# Swapping residues in an antibody against a GCN5-related N-acetyltransferase

The surface this antibody covers, on a GCN5-related N-acetyltransferase from Isoptericola, runs across several strands and onto the neighboring loops and a helix. It mixes hydrophobic side chains with arginines, acidic residues and exposed backbone. The binder is an Fv, a pair of heavy and light variable domains.

Target sequence: MTGFPDYDVVRDDANGRYEARVRGRGPDAGRVIGMLRFREADGVVVMPSTVTDPAFRGHGVAASLTRAALDDARAAGLRVRPDCWYVDEWIDAHPEYADLRASAGGA

Starting Fv: VH: EVQLVESGGGLVQPGGSLRLSCAASGFTLSTYGMHWVRQAPGKGLEWVASIRYKGGYTYYADSVKGRFTISADTSKNTAYLQMNSLRAEDTAVYYCARDTDYTTGALLFEYWGQGTLVTVSS VL: DIQMTQSPSSLSASVGDRVTITCRASQSIGDDLAWYQQKPGKAPKLLIYSESFKLSGVPSRFSGSRSGTDFTLTISSLQPEDFATYYCQQTYLSGDRTVTFGQGTKVEIK

Modelled complex:
Amino acid sequence: MTGFPDYDVVRDDANGRYEARVRGRGPDAGRVIGMLRFREADGVVVMPSTVTDPAFRGHGVAASLTRAALDDARAAGLRVRPDCWYVDEWIDAHPEYADLRASAGGA
Amino acid sequence: EVQLVESGGGLVQPGGSLRLSCAASGFTLSTYGMHWVRQAPGKGLEWVASIRYKGGYTYYADSVKGRFTISADTSKNTAYLQMNSLRAEDTAVYYCARDTDYTTGALLFEYWGQGTLVTVSS
Amino acid sequence: DIQMTQSPSSLSASVGDRVTITCRASQSIGDDLAWYQQKPGKAPKLLIYSESFKLSGVPSRFSGSRSGTDFTLTISSLQPEDFATYYCQQTYLSGDRTVTFGQGTKVEIK
Repeated sequence: MTGFPDYDVVRDDANGRYEARVRGRGPDAGRVIGMLRFREADGVVVMPSTVTDPAFRGHGVAASLTRAALDDARAAGLRVRPDCWYVDEWIDAHPEYADLRASAGGA
Repeated sequence: EVQLVESGGGLVQPGGSLRLSCAASGFTLSTYGMHWVRQAPGKGLEWVASIRYKGGYTYYADSVKGRFTISADTSKNTAYLQMNSLRAEDTAVYYCARDTDYTTGALLFEYWGQGTLVTVSS
Repeated sequence: DIQMTQSPSSLSASVGDRVTITCRASQSIGDDLAWYQQKPGKAPKLLIYSESFKLSGVPSRFSGSRSGTDFTLTISSLQPEDFATYYCQQTYLSGDRTVTFGQGTKVEIK
């Protein structure tokens, strides 16, 4: 049985991003395979971009990053400005996160 | 088999207009950002304009704001660059480009056309 | 606007040499930088983005790294097909969503 490697989503405050990092001891261990950038200002977290390593795409890495970032924003009492197209569509597809959207004035 | 084919380049006088087309195949235009990047002869790359279908957002380099308009026609799977008030410094090869797969909001140009030459000369 | 300054503007090197190209951002952009290769008469080819993500088919001799706002593209053992001009591009999204390329570095093979 082959599978996509296990990974953790970790927050890197120093670089303003969430990272998907491969677990374990395999040849890819510790490799960053996806990122979601963020910055916080005035009770709003702006999420301008999401990227996935081409070798690791198609396995839900962007969704894992998005869920982690949105769950953290909720726990911190922050609203979200999803400048990233992926995050914006993800919120549309997952209505349980709709209440997180910052006001429409954020473009 | 992503393909981008530019057309509409040519010789035009200063103050004139041209419309460039970028015919796309192998993907649906509406799901990706489309971009124009130009390169003057012997010079570097200069980003010109971007369009993101969802939300209708358009972005322009300062050098072309007010003169150029990027658009897309999803029924024809084609992006356009309308260039008005052309100047000699607009002389360049114009490339159209598309975002990478699964990278959004990051303007990363994975797929490129072959370019179309625009020459602005009196 | 974020300015990207590449150095050197050109270099000549022999097959097998280690080549480094530097791109400096005028402000912090994290790791939001991409590298492109362009051969004469061809469209640019994206090699690396987000500092270290290589596209499929990019040879292992290409690598990217960062120190603060200085980004480096390294070709560990230059090959004849690596004769090209290399551009960096910032991908950091500010409120104006502008894109900036470095001015390019021409690599000539002796």

Every structure and effect described here comes from computational prediction, and nothing is measured. Antibody residues carry H: or L: for the heavy or light chain, and target residues have no prefix. Numbering is sequential along each chain, with no antibody scheme applied. Each mutant is made from the running best and compared with it.

Mutant 1. Pairing L:Y49W in the framework with L:L55N in CDR-L2 is predicted to impair binding. L:Y49 hydrogen-bonds to the T52 backbone and rests against P54, which L:L55 only grazes. Tryptophan is bulkier and lacks the tyrosine hydroxyl, a possible cause, but the mutant has no reliable modelled position and the swaps are not separated.

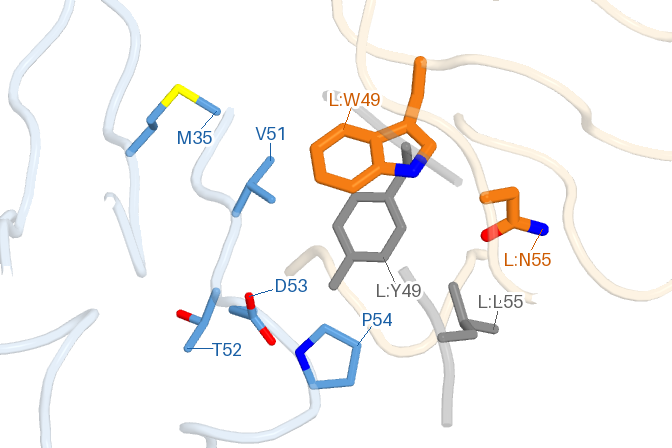
L:Y49W and L:L55N near T52 and P54, with old side chains in gray, new ones in orange and target residues in blue. Each close-up shows one of several predicted models, with close polar atoms joined by dashes; only those that persist from model to model count as bonds in the text.

Mutant 2. L:F53M, in CDR-L2, comes out behind in the prediction. The phenylalanine lies across a largely hydrophobic patch formed by V32, I33, M35 and the stretch from V51 to P54. The new contacts are uncertain, but a flexible methionine probably covers this surface less well than a flat ring.

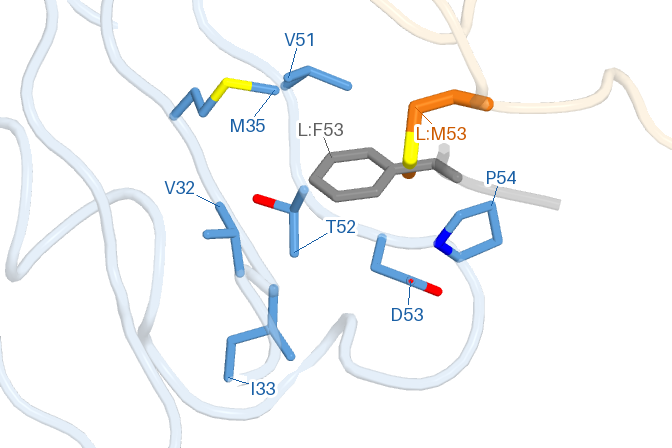
L:F53M beside V32, I33, M35 and V51.

Mutant 3. With H:Y102F in CDR-H3 and L:S50Q in CDR-L2, the antibody is predicted to bind more weakly. H:Y102 originally leans on R57, while L:S50 brushes M35 and V51. No dependable complex emerges, so the contacts cannot say whether the missing hydroxyl or the longer glutamine is responsible.

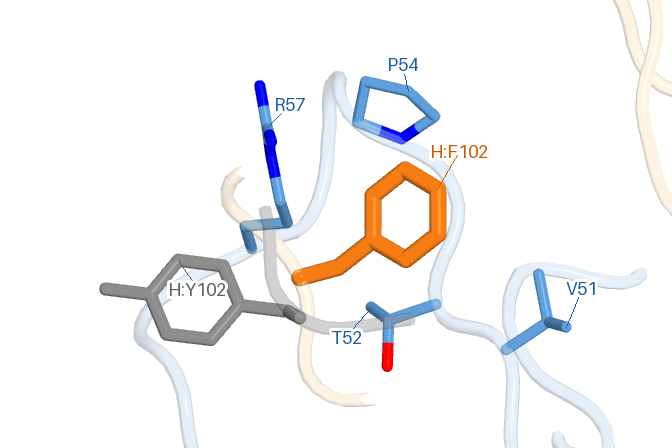
H:Y102F near T52, P54 and R57.

Mutant 4. H:G105S, in CDR-H3, comes out far ahead in the prediction and becomes the running best. The glycine hardly reaches P48 and S49. Serine sits against W85 and Y86 and takes over the backbone-to-backbone hydrogen bond with T50 from H:T104. Nearby, H:R52 gains a salt bridge to E89, and H:Y57 engages W85 and D88. The small side chain seems to reseat the loop between strand and helix.

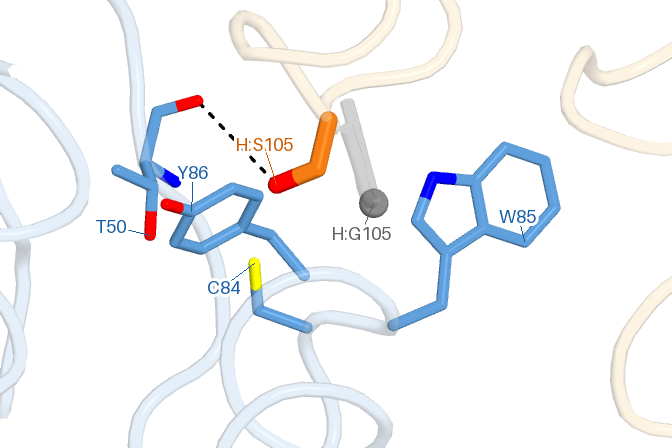
H:G105S with T50, W85 and Y86, the old binder overlaid on the new pose.

Mutant 5. Together, L:D31I in CDR-L1 and L:S52N in CDR-L2 are predicted to improve binding, and both carry forward. L:I31 gives up the aspartate's salt bridge with R17 but lies against both R17 and M35. A close approach between the positive charges of L:R66 and R17 also disappears. Position L:52 makes no lasting contact either way, so isoleucine is the likelier contributor, though it is never tested alone.

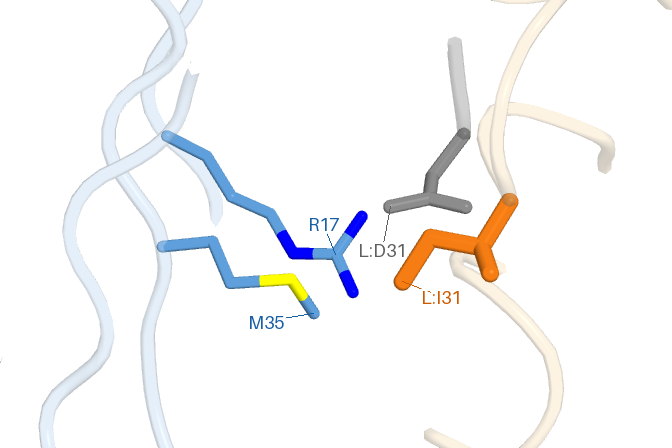
L:D31I beside R17 and M35.

Mutant 6. Combining H:R52Y in CDR-H2 with H:S105I puts the design far behind in the prediction. Tyrosine still touches W85 but loses the salt bridge to E89. Isoleucine keeps the backbone bond to T50 but drops the serine's hydrogen bonds to W85. Either loss of polar pairing could explain the result.

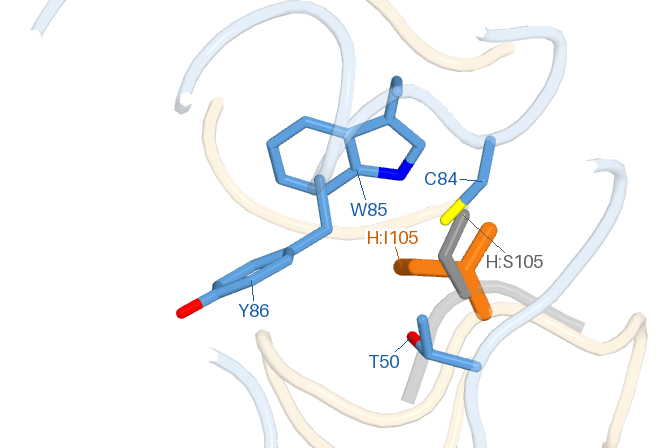
H:S105I among T50, C84, W85 and Y86.

Mutant 7. H:Y57R in CDR-H2 plus L:F53L is predicted to impair binding severely. Arginine forms a salt bridge with D88, replacing the tyrosine's hydrogen bond there and its contact with W85. Leucine reaches only M35, V51 and D53 within the phenylalanine's patch. Reduced coverage would fit mutant 2, although the heavy-chain swap may also cost something.

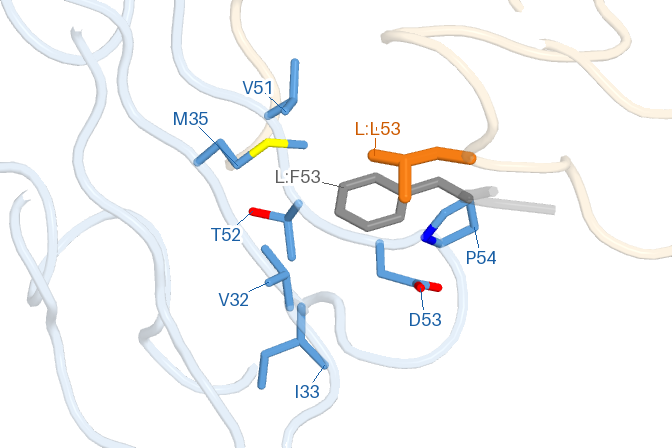
L:F53L beside M35, V51, D53 and P54.

Mutant 8. The antibody carrying H:Y57L and the CDR-H3 swap H:D101R is predicted to bind much more weakly. Leucine cannot make the tyrosine's hydrogen bond to D88, and arginine puts a positive charge where H:D101 pairs with the target's R57. Repulsion is plausible, but the complex is too uncertain to show it.

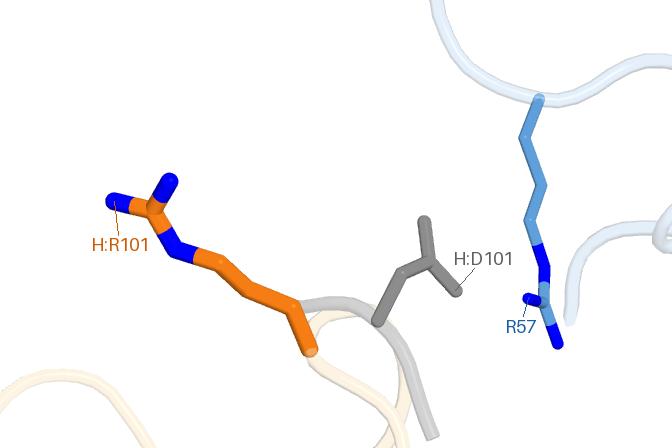
H:D101R near the target's R57, overlaid on the earlier design's pose.

Mutant 9. L:Y92N, in CDR-L3, leaves predicted binding about the same and is not kept. The ring's contact with R37 goes, while the backbone hydrogen bond to R37 stays. This suggests that the ring itself adds little.

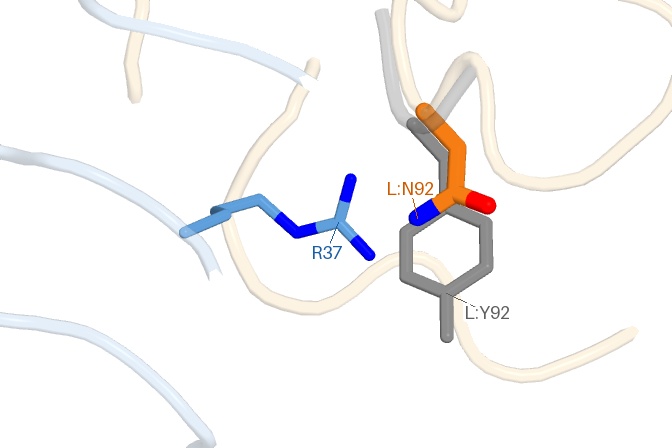
L:Y92N next to R37.

Mutant 10. The adjacent CDR-L2 swaps L:F53N and L:K54W come out far behind in the prediction. L:K54 only skims P54, whereas L:F53 spans the hydrophobic patch, which a small polar asparagine should suit poorly. That remains an inference, since the swaps come together and the mutant cannot be placed reliably.

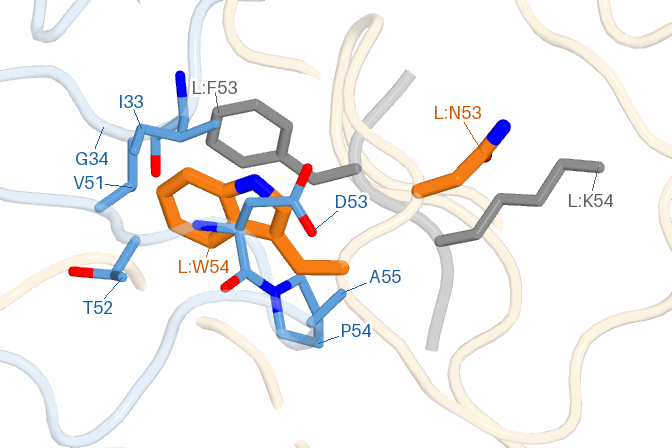
L:F53N and L:K54W near I33, V51 and P54, overlaid on the earlier design's pose.

Mutant 11. With H:G33I in CDR-H1 and H:L107Y in CDR-H3, the design is predicted to bind more tightly and becomes the running best. Isoleucine presses against W85, which glycine scarcely touches, and against the target's last residue, A107. The swap to tyrosine trades contact with W85 for A107. H:R52 also adds a salt bridge to D88 and contacts with G106 and A107. Jointly, these gains appear to outweigh H:Y57 letting go of W85 and D88.

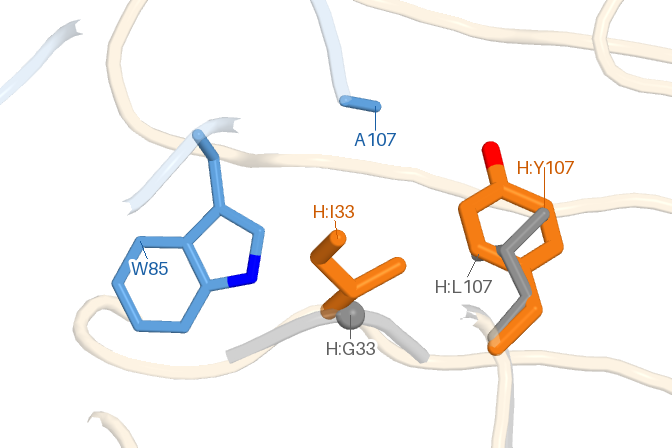
H:G33I and H:L107Y with the target's W85 and A107.

Mutant 12. H:Y102L comes out level in the prediction, so the tyrosine stays. By now that ring lies against W85 and Y86, and leucine retains only W85. An aliphatic side chain seems sufficient in this setting.

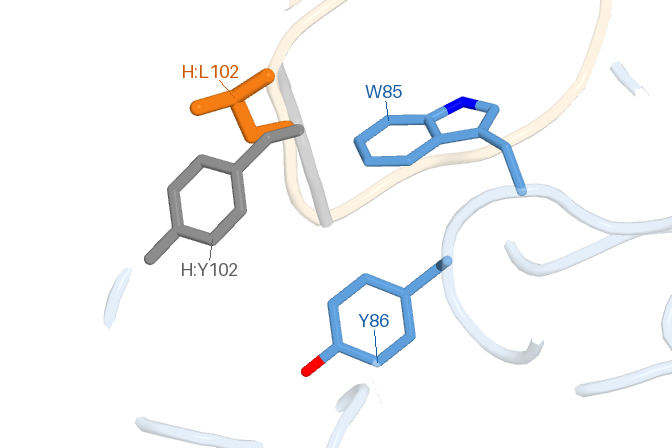
H:Y102L beside W85 and Y86.

Mutant 13. Predicted binding is essentially unchanged by H:T104S in CDR-H3 and L:V99A in CDR-L3, and neither is kept. Serine loses the threonine's contact with V51 but preserves the hydrogen bond to the T52 backbone, so the hydroxyl may matter more than the methyl group. Position L:99 has no steady contact before or after.

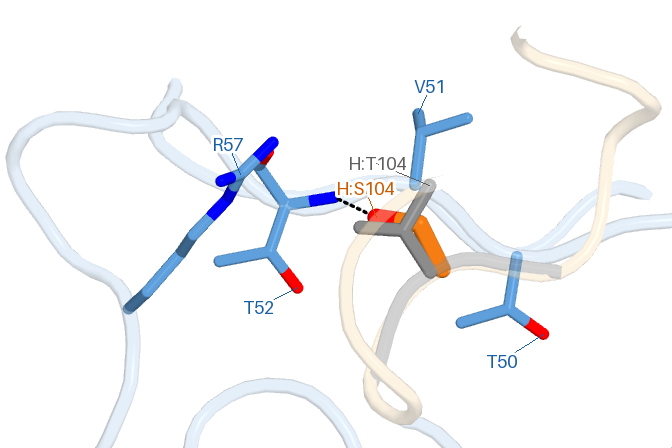
H:T104S near T50, V51 and T52.

Mutant 14. H:D101W with H:S105Q is predicted to impair binding greatly. Tryptophan abandons the salt bridge to R57 and merely grazes W85. Glutamine keeps the T50 backbone bond but, like isoleucine earlier, loses the hydrogen bonds to W85. Both larger side chains may fit poorly, and their effects cannot be separated.

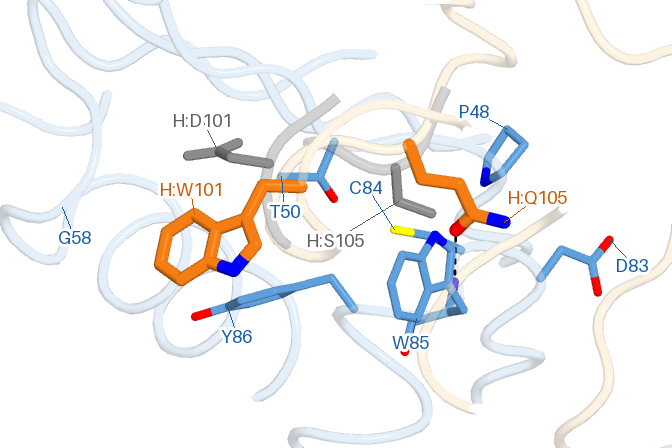
H:S105Q and H:D101W near T50, C84 and W85.

Mutant 15. On its own, H:T104R falls far behind in the prediction. Arginine finds a salt bridge with E89 but leaves V51 and the T52 backbone, and H:R52 loses its own bridge to E89. The long side chain apparently sacrifices the hold on the strand for a partner that is already taken.

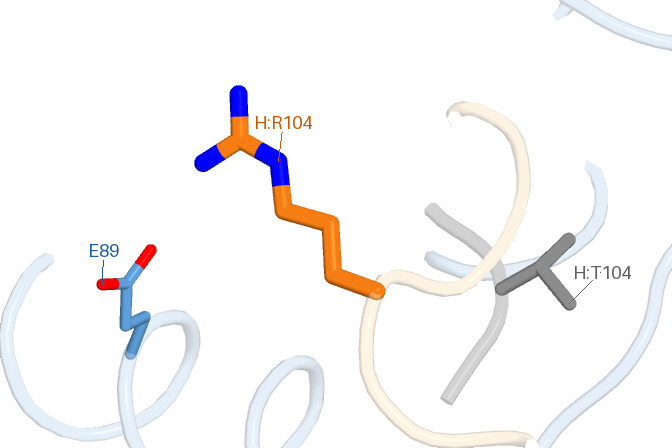
H:T104R with E89, the old binder overlaid on the new pose.

Mutant 16. The L:Y49Q mutant is predicted to bind more weakly. In the running best, this framework tyrosine touches V51 and P54 and hydrogen-bonds to R57 and the T52 backbone. Glutamine holds on to T52 and P54 but loses V51 and R57, so it seems to do only part of the job.

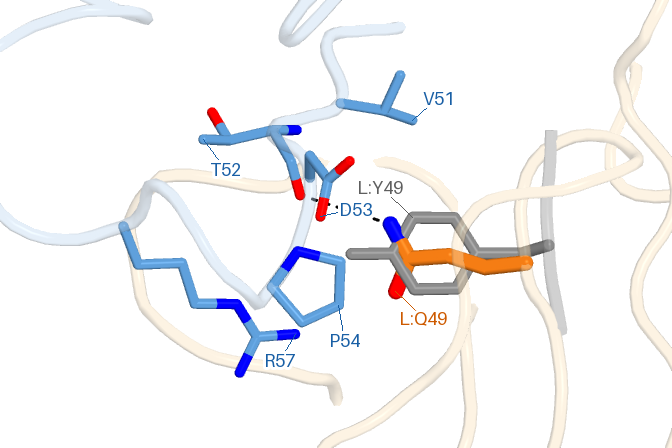
L:Y49Q among V51, T52, P54 and R57.

Mutant 17. L:Y49L comes out far behind in the prediction. Leucine keeps only the V51 contact, and the antibody shifts on the target, with H:I33 leaving W85 and A107. Set beside the milder loss with glutamine, this suggests that hydrogen bonding here helps position the whole Fv.

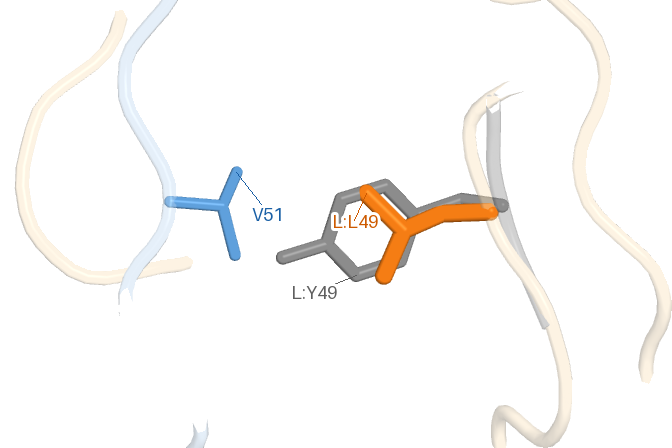
L:Y49L with V51, the old binder overlaid on the new pose.

The best design overall is mutant 11, which is predicted to bind much more tightly than the start and has a confidently modelled interface. It carries H:G33I, H:G105S, H:L107Y, L:D31I and L:S52N.

Final Fv: VH: EVQLVESGGGLVQPGGSLRLSCAASGFTLSTYIMHWVRQAPGKGLEWVASIRYKGGYTYYADSVKGRFTISADTSKNTAYLQMNSLRAEDTAVYYCARDTDYTTSAYLFEYWGQGTLVTVSS VL: DIQMTQSPSSLSASVGDRVTITCRASQSIGIDLAWYQQKPGKAPKLLIYSENFKLSGVPSRFSGSRSGTDFTLTISSLQPEDFATYYCQQTYLSGDRTVTFGQGTKVEIK

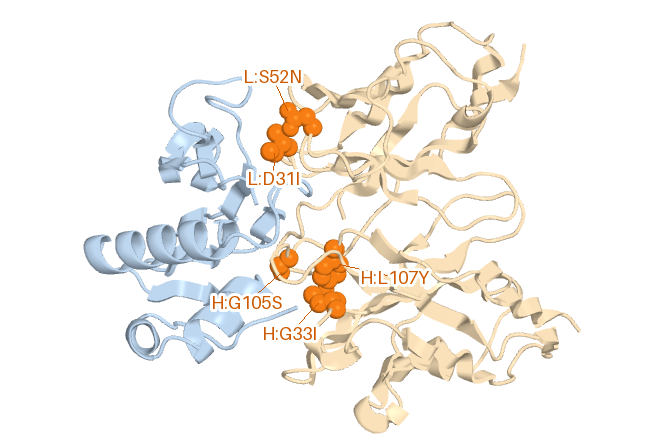
The final complex, with the target in pale blue, the binder in pale orange and side chains that differ from the start as orange spheres.

What does this target want from a binder? Along the strand from T50 to T52, the predictions favor small hydroxyl-bearing residues in CDR-H3: threonine or serine at H:104, and serine at H:105, where it also bonds to W85. From the light chain, they favor phenylalanine at L:53 over the hydrophobic patch, and tyrosine at L:49 for both packing and hydrogen bonding.

The favored designs also match charges, with H:D101 facing R57 and H:R52 facing D88 and E89, and they place isoleucines at H:33 against W85 and at L:31 against M35. The evidence for these positions comes only from paired swaps. There is more freedom at L:92 and H:102, which tolerate asparagine and leucine respectively. The predictions argue against bulky residues at H:104 or H:105, against replacing the rings at L:49 and L:53, and against gaining a salt bridge at the expense of contacts with the strand.